Q: The target is gastrotropin: MAFTGKYETESEKNYDEFMKRLGLSSDRIEKGRNFKVISEIQQDGQNFTWSQHYPGGHSISNNFTIGKETEMETVGNKKFKVTVKMEGGKVVVDSANYHHTVEIVDGKLVEVSTFGGVIYERVSKKVA

The starting minibinder is: DFLEAIEDFVFYQPGIGGDPEFQIEVLKIAKKAGTLEEAIELAKKKNLEEIVEILEEIKKEYQ

Structure prediction before any mutation:
């Protein structure tokens, strides 16, 4: 399926501005700069298993079905309910103040996050 | 150090499971309180149960 694969961070846009908007210290921002985040995605129709693995061993894994309300887990083990959408070939998560899209462009995973007027982009190359 | 531990735990890597507003609120409480124990008490006083849970989890890992 179109998203199935293992992806590794290749480039980022607006990392500093985005992390500053979150209120993180300069030291924390520097520690996270150029993280090689591994995204492992299994897509079976409208069903997704989406795992993100960070340097230092932290991982988040979520299962969801497009169009169905799902309980997801975020940083700090906080749980929230969301309905993930598919729009024009993009996986979309949308809330009042956070917008996140993911698409495949030329075989690469392109993620765009918007919060507080800042647009962050992460491009990941397929490694498996 | 206390604030570092909280930032490590609430560090947001943009992704499908992001909740930036919650992360910001946890950081605000931590910065206002000055110690982990004070942050927990402040969160309890404000009836912020989800933040109390996160801070208590951090206390277990960084003590």
């Amino acid at each position: 399926m179109a998203f199935t694969g293992k992806y590794e961070t290749e480039s980022e846009k607006n990392y500093d501005e985005f992390m500053k908007r979150l209120g993180l210290s300069s030291d924390r921002i520097e520690k996270g700069r150029n993280f090689k985040v591994i995204s492992e995605i299994q897509q079976d129709g409208q069903n997704f298993t989406w795992s993100q693995h960070y340097p230092g061993g932290h991982s988040i894994s979520n299962n969801f079905t497009i169009g169905k309300e799902t309980e997801m887990e975020t940083v700090g083990n906080k749980k929230f309910k969301v309905t993930v959408k598919m729009e024009g070939g993009k996986v979309v998560v949308d809330s009042a103040n956070y917008h996140h899209t993911v698409e495949i462009v030329d075989g690469k995973l392109v993620e765009v996050s918007t919060f507080g007027g800042v647009i962050y982009e992460r491009v990941s190359k397929k490694v498996a | 150090d206390f604030l570092e531990a909280i930032e490590d735990f609430v560090f947001y890597q943009p992704g499908i499971g992001g909740d930036p507003e919650f992360q910001i609120e946890v950081l605000k409480i931590a910065k206002k309180a000055g110690t982990l124990e004070e942050a927990i008490e402040l969160a309890k006083k404000k009836n912020l149960e989800e933040i109390v849970e996160i801070l208590e989890e951090i206390k277990k890992e960084y003590q």

All structures and binding effects here are predictions, not measurements, and may be mistaken.

The first variant is E7H/I51V. In helix 1, binder E7 hydrogen-bonds to target S25 and rests against R28, while binder I51, in helix 4, has no steady contact. Is this at least as good as the start?

A: No, it is predicted to fall short. H7 keeps target R28 but loses both S25 bonds, and binder Y12 loses its bond to target Y98. Those losses may outweigh a new salt bridge between binder E4 and target R28.

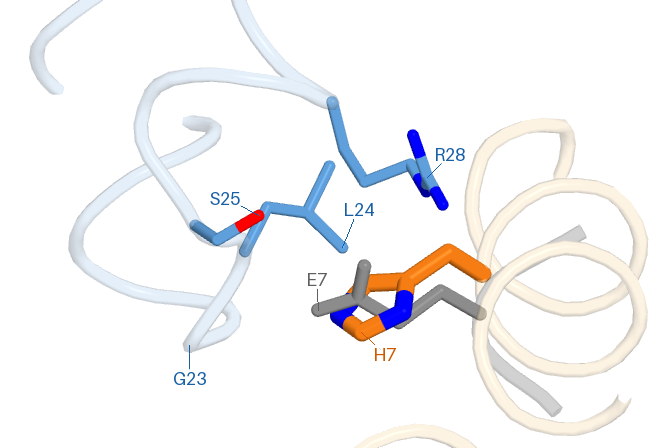
E7H beside target S25 and R28, with the old side chain gray, the new one orange and target residues blue. Here and below, any dashes link polar atoms that lie close in one sampled model; only those that persist from model to model count as bonds in the text.

Q: The start remains the current lead. Its loop residue D19 touches target T74 and salt-bridges K78, and its I24, in helix 2, meets target L22 and F115. How does D19E/I24T compare?

A: Modelled binding is weaker. E19 trades its partners for target F80, and the smaller T24 only grazes its neighbours. Losing the bridge and packing together may be the cost.

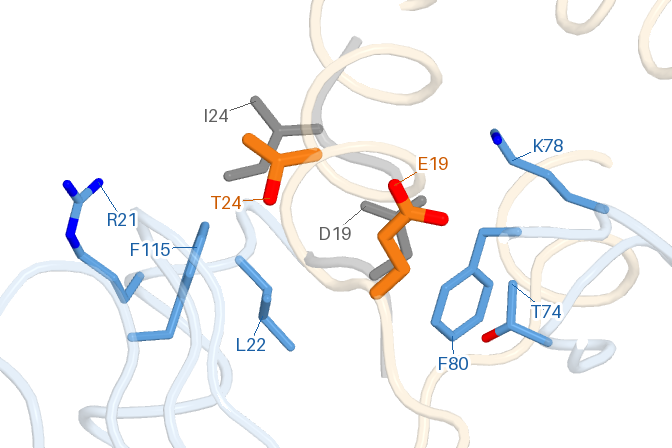
D19E/I24T with target L22, K78, F80 and F115.

Q: In helix 2, E21 hydrogen-bonds to target N97 and touches F115, while K31 bonds to target G23's backbone. Would E21I/K31T outcompete the current lead?

A: No, it is expected to lose. Isoleucine's side chain cannot hydrogen-bond, and threonine seems too short to reach target G23. Both bonds vanish, which probably contributes.

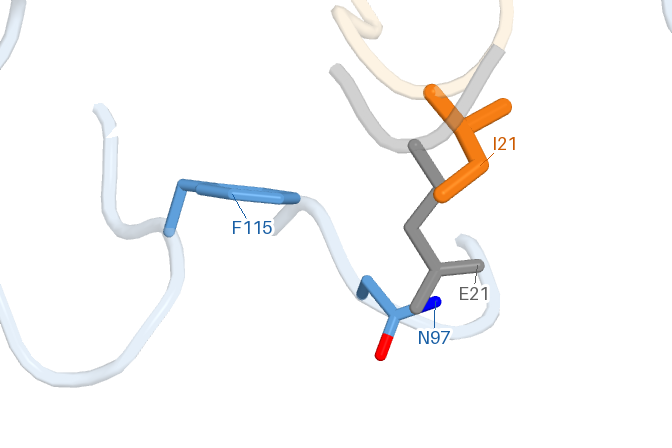
E21I beside target N97 and F115.

Q: D19E/Q23M changes the loop aspartate at target T74 and K78, plus a helix 2 glutamine that grazes target V75. Is binding tighter or looser?

A: Tighter, by prediction, so this becomes the current lead. E19 lies against target T74 and F80, and M23 against target G76. Since D19E also appeared in a weaker variant, methionine's nonpolar packing is a plausible help, though it is not isolated.

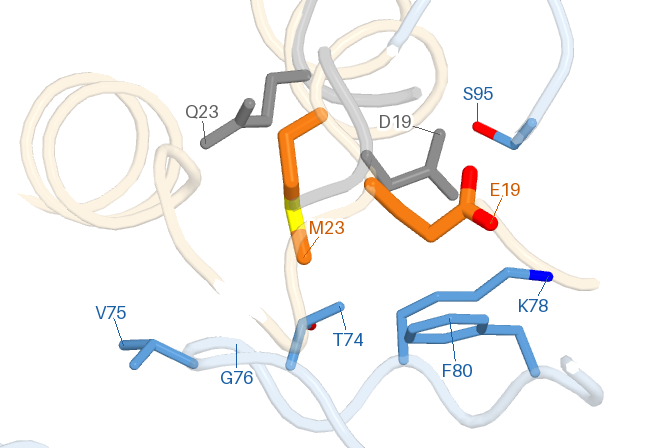
D19E/Q23M with target T74, V75, G76, K78 and F80.

Q: E7 holds target L24, S25 and R28, while binder A30, in helix 2, has no steady partner. True or false: E7H/A30V binds less well than the current lead.

A: True, computed binding falls. H7 retains only target R28, again suggesting that the S25 hydrogen bonds matter.

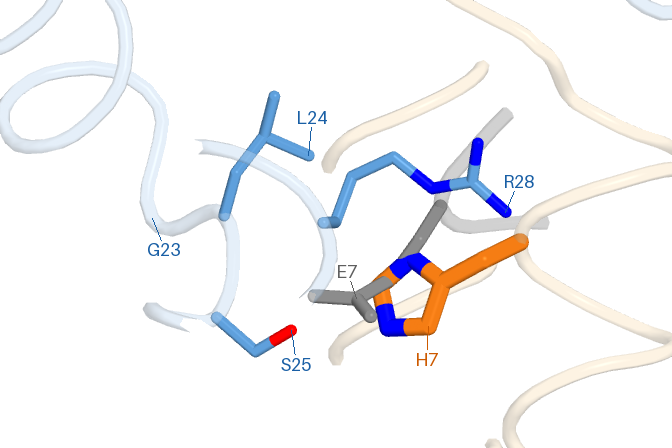
E7H with target L24, S25 and R28.

Q: Binder I24 sits against target L22 and F115, and I54, in helix 4, skims target G76, N77 and K78. Should I24T/I54F be avoided?

A: No, it improves predicted binding and becomes the current lead. T24 keeps both partners this time, F54 settles on target G76 and K78, and binder L27 gains target G23. The larger ring may cover surface that isoleucine hardly reaches, though the two changes cannot be separated.

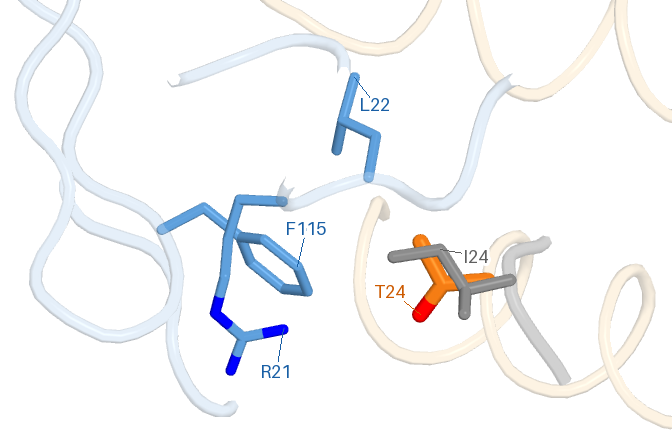
I24T beside target R21, L22 and F115.

Q: Loop residue G17 bonds through its backbone to target T74, and F22, in helix 2, leans on target K78. Does G17Y/F22E at least match the current lead?

A: No, it is predicted to fall far short. Y17 reaches target Q52 and I60 but loses the backbone bond, and E22 finds no steady partner. The loop may need glycine's flexibility, or the lysine's hydrocarbon stem may favor a ring beside it.

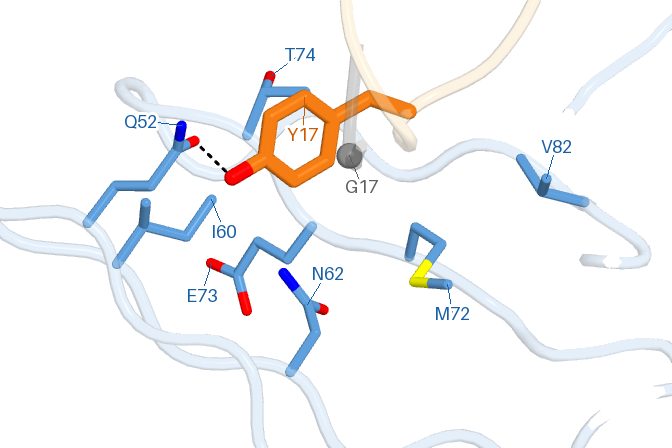
G17Y among target Q52, I60 and T74.

Q: E7H/F54T changes the glutamate at target L24, S25 and R28 and the ring on target G76 and K78. How does it bind by comparison?

A: More weakly, in the model. H7 keeps its packing without the hydrogen bonds, and T54 only brushes its partners. Either loss could be responsible.

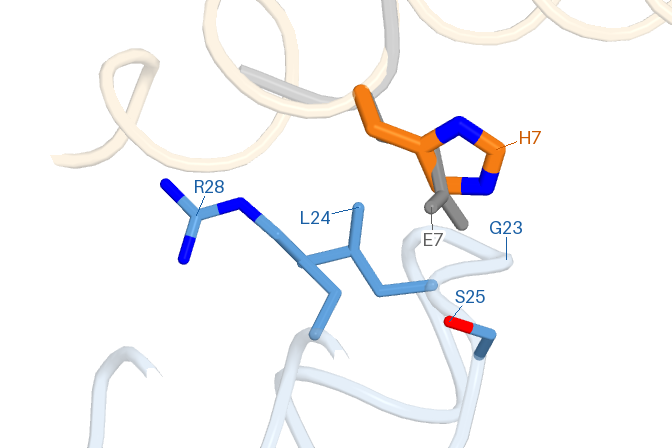
E7H near target G23, L24, S25 and R28.

Q: F11, in helix 1, contacts target Y15, M19, L24, R28, G32 and F35. E50, in helix 4, salt-bridges target K78. Would F11A/E50D outcompete the current lead?

A: Probably not; they are predicted to be evenly matched, and the lead stays. Both shorter side chains make only glancing contact, so the contacts do not explain this tolerance.

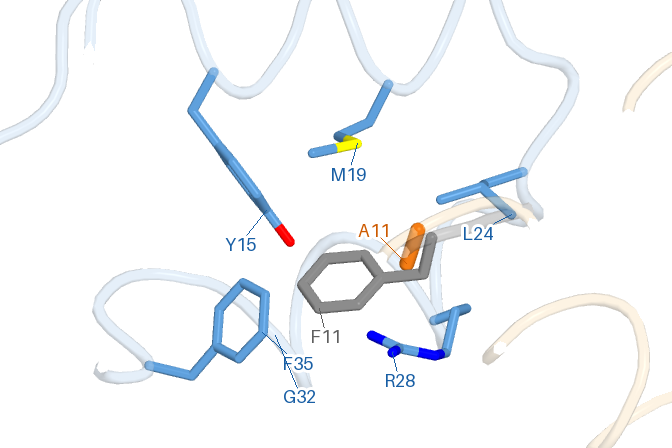
F11A among target Y15, M19, L24, R28 and F35.

Q: Q13, in helix 1, hydrogen-bonds to target T74 and the V75 backbone, while binder T24 touches target L22 and F115. Does Q13Y/T24A bind more tightly or more loosely?

A: Far more loosely, by prediction. Y13 lies on target T74 and F80 without either bond, and A24 keeps only target F115. Binder G17 also loses its bond to target T74, so tyrosine may disrupt a shared polar network.

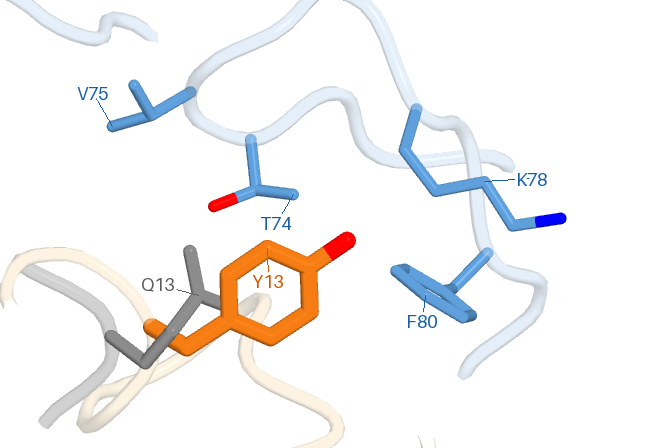
Q13Y with target T74, V75 and F80.

Q: The backbone of loop residue G15 bonds to target Y98, and L27, in helix 2, touches target G23. True or false: G15S/L27R no longer matches the current lead.

A: True, modelled binding is much weaker. S15 keeps its bond and R27 gains one to target L22's backbone, but binder Y12 loses its bond to target Y54. Added bulk at either site may shift helix 1.

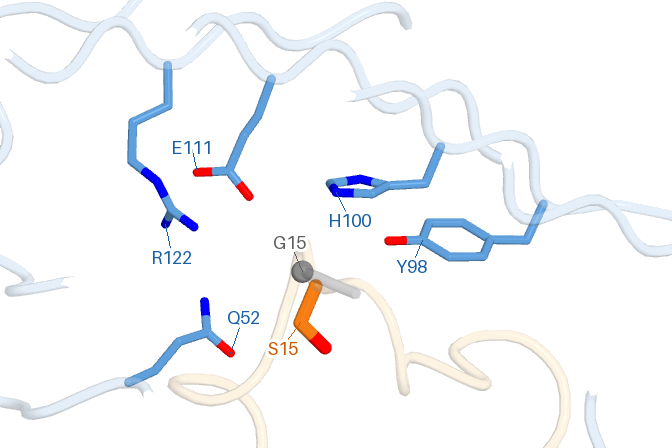
G15S among target Q52, Y98, H100 and R122.

Q: E19D/L27A shortens the loop glutamate on target F80 and the leucine on target G23. Should it be avoided?

A: Yes, predicted binding drops. D19 keeps target F80 and regains the K78 salt bridge, but A27 loses contact and binder E21 lets go of target A96 and N97. The bridge apparently does not compensate.

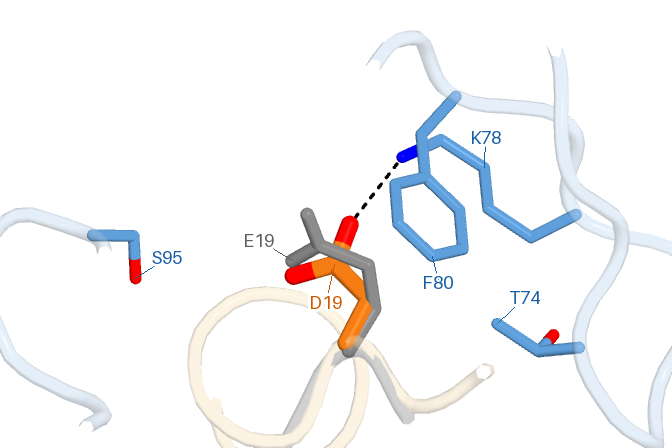
E19D beside target K78 and F80.

Q: F11T/F22D replaces two rings, one by target Y15, M19 and F35, the other on target K78. Is it at least as good as the current lead?

A: No, it is predicted to be far worse, and no reliable bound arrangement emerges. Since alanine was tolerated at binder position 11, suspicion falls more on F22D, without proof.

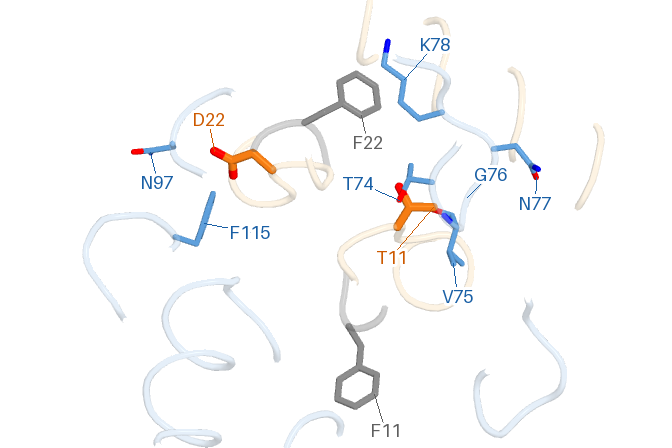
F11T/F22D laid onto the current lead's pose, with target T74, G76, K78 and F115.

Q: D8, in helix 1, salt-bridges target R28, while binder E21 touches target A96 and bonds to N97. How does D8T/E21Q compare?

A: It is expected to bind about as well, so the lead is unchanged. T8 meets target H58 instead, and Q21 keeps the hydrogen bond while touching target F115. Neither negative charge appears essential.

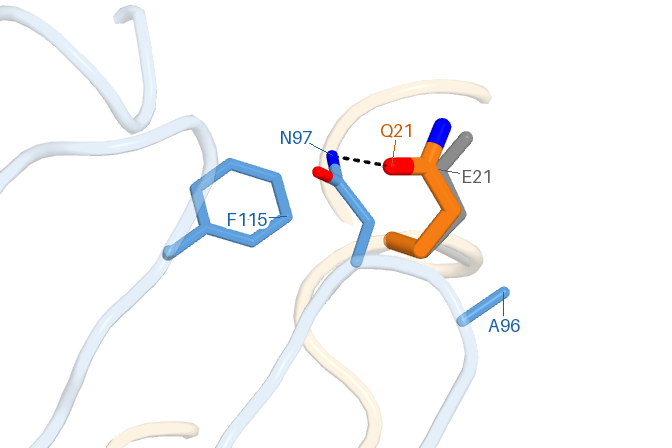
E21Q with target A96, N97 and F115.

Q: Loop residue I16 nestles among target W50, F64, H100 and V102, and binder F22 rests on target K78. Would I16M/F22G outcompete the current lead?

A: No, it is predicted to lose heavily, with a placement too uncertain to read contacts from. Glycine removes the ring and may loosen helix 2, while flexible methionine may fit the pocket less well.

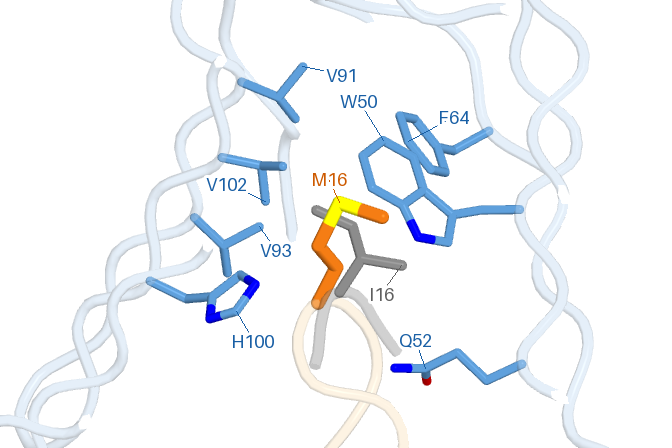
I16M among target W50, F64, H100 and V102.

Q: Q13Y/I16F changes that same pocket isoleucine and the glutamine bonded to target T74 and V75. Tighter or looser?

A: Much looser, in the model. F16 adds target V91 and V93, but Y13 has no steady contact, and binder F9 and Y12 lose contacts too. The missing glutamine bonds, or crowding in the pocket, may unseat helix 1.

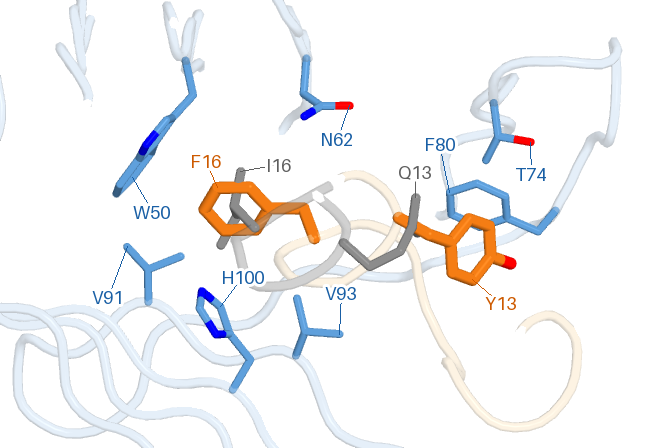
Q13Y/I16F with target W50, T74, V91, V93 and H100.

Q: Which design is best overall?

A: The one carrying D19E/Q23M/I24T/I54F, predicted to bind far better than the start, with a confidently modelled interface: DFLEAIEDFVFYQPGIGGEPEFMTEVLKIAKKAGTLEEAIELAKKKNLEEIVEFLEEIKKEYQ

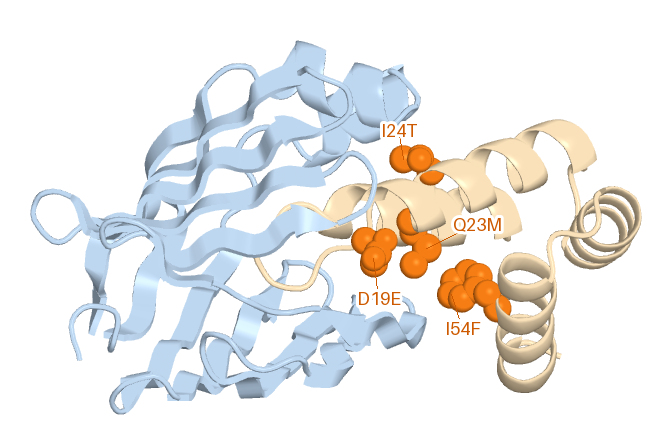
The final complex, with the target pale blue, the binder pale orange and the changed side chains as orange spheres.

Q: What does this target want from a binder?

A: The predictions favor a binder loop with isoleucine at 16, in the pocket by target W50 and F64, flanked by glycines whose backbones bond to target Y98 and T74. They also favor hydrogen-bonding side chains: glutamate at 7 for target S25, glutamine at 13 for target T74 and V75, and glutamate or glutamine at 21 for target N97.

Around target G76 and K78, nonpolar packing seems preferred, with phenylalanines at binder 22 and 54 and methionine at 23. The best design also has E19 on target F80, T24 on target L22 and F115, and L27 on target G23. Binder F11 and the salt bridges from binder 8 and 50 look more dispensable.

The predictions disfavor histidine at 7, tyrosine at 13, larger residues at 15 through 17, and acidic residues or glycine at 22. Because the changes all come in pairs, each preference remains an inference.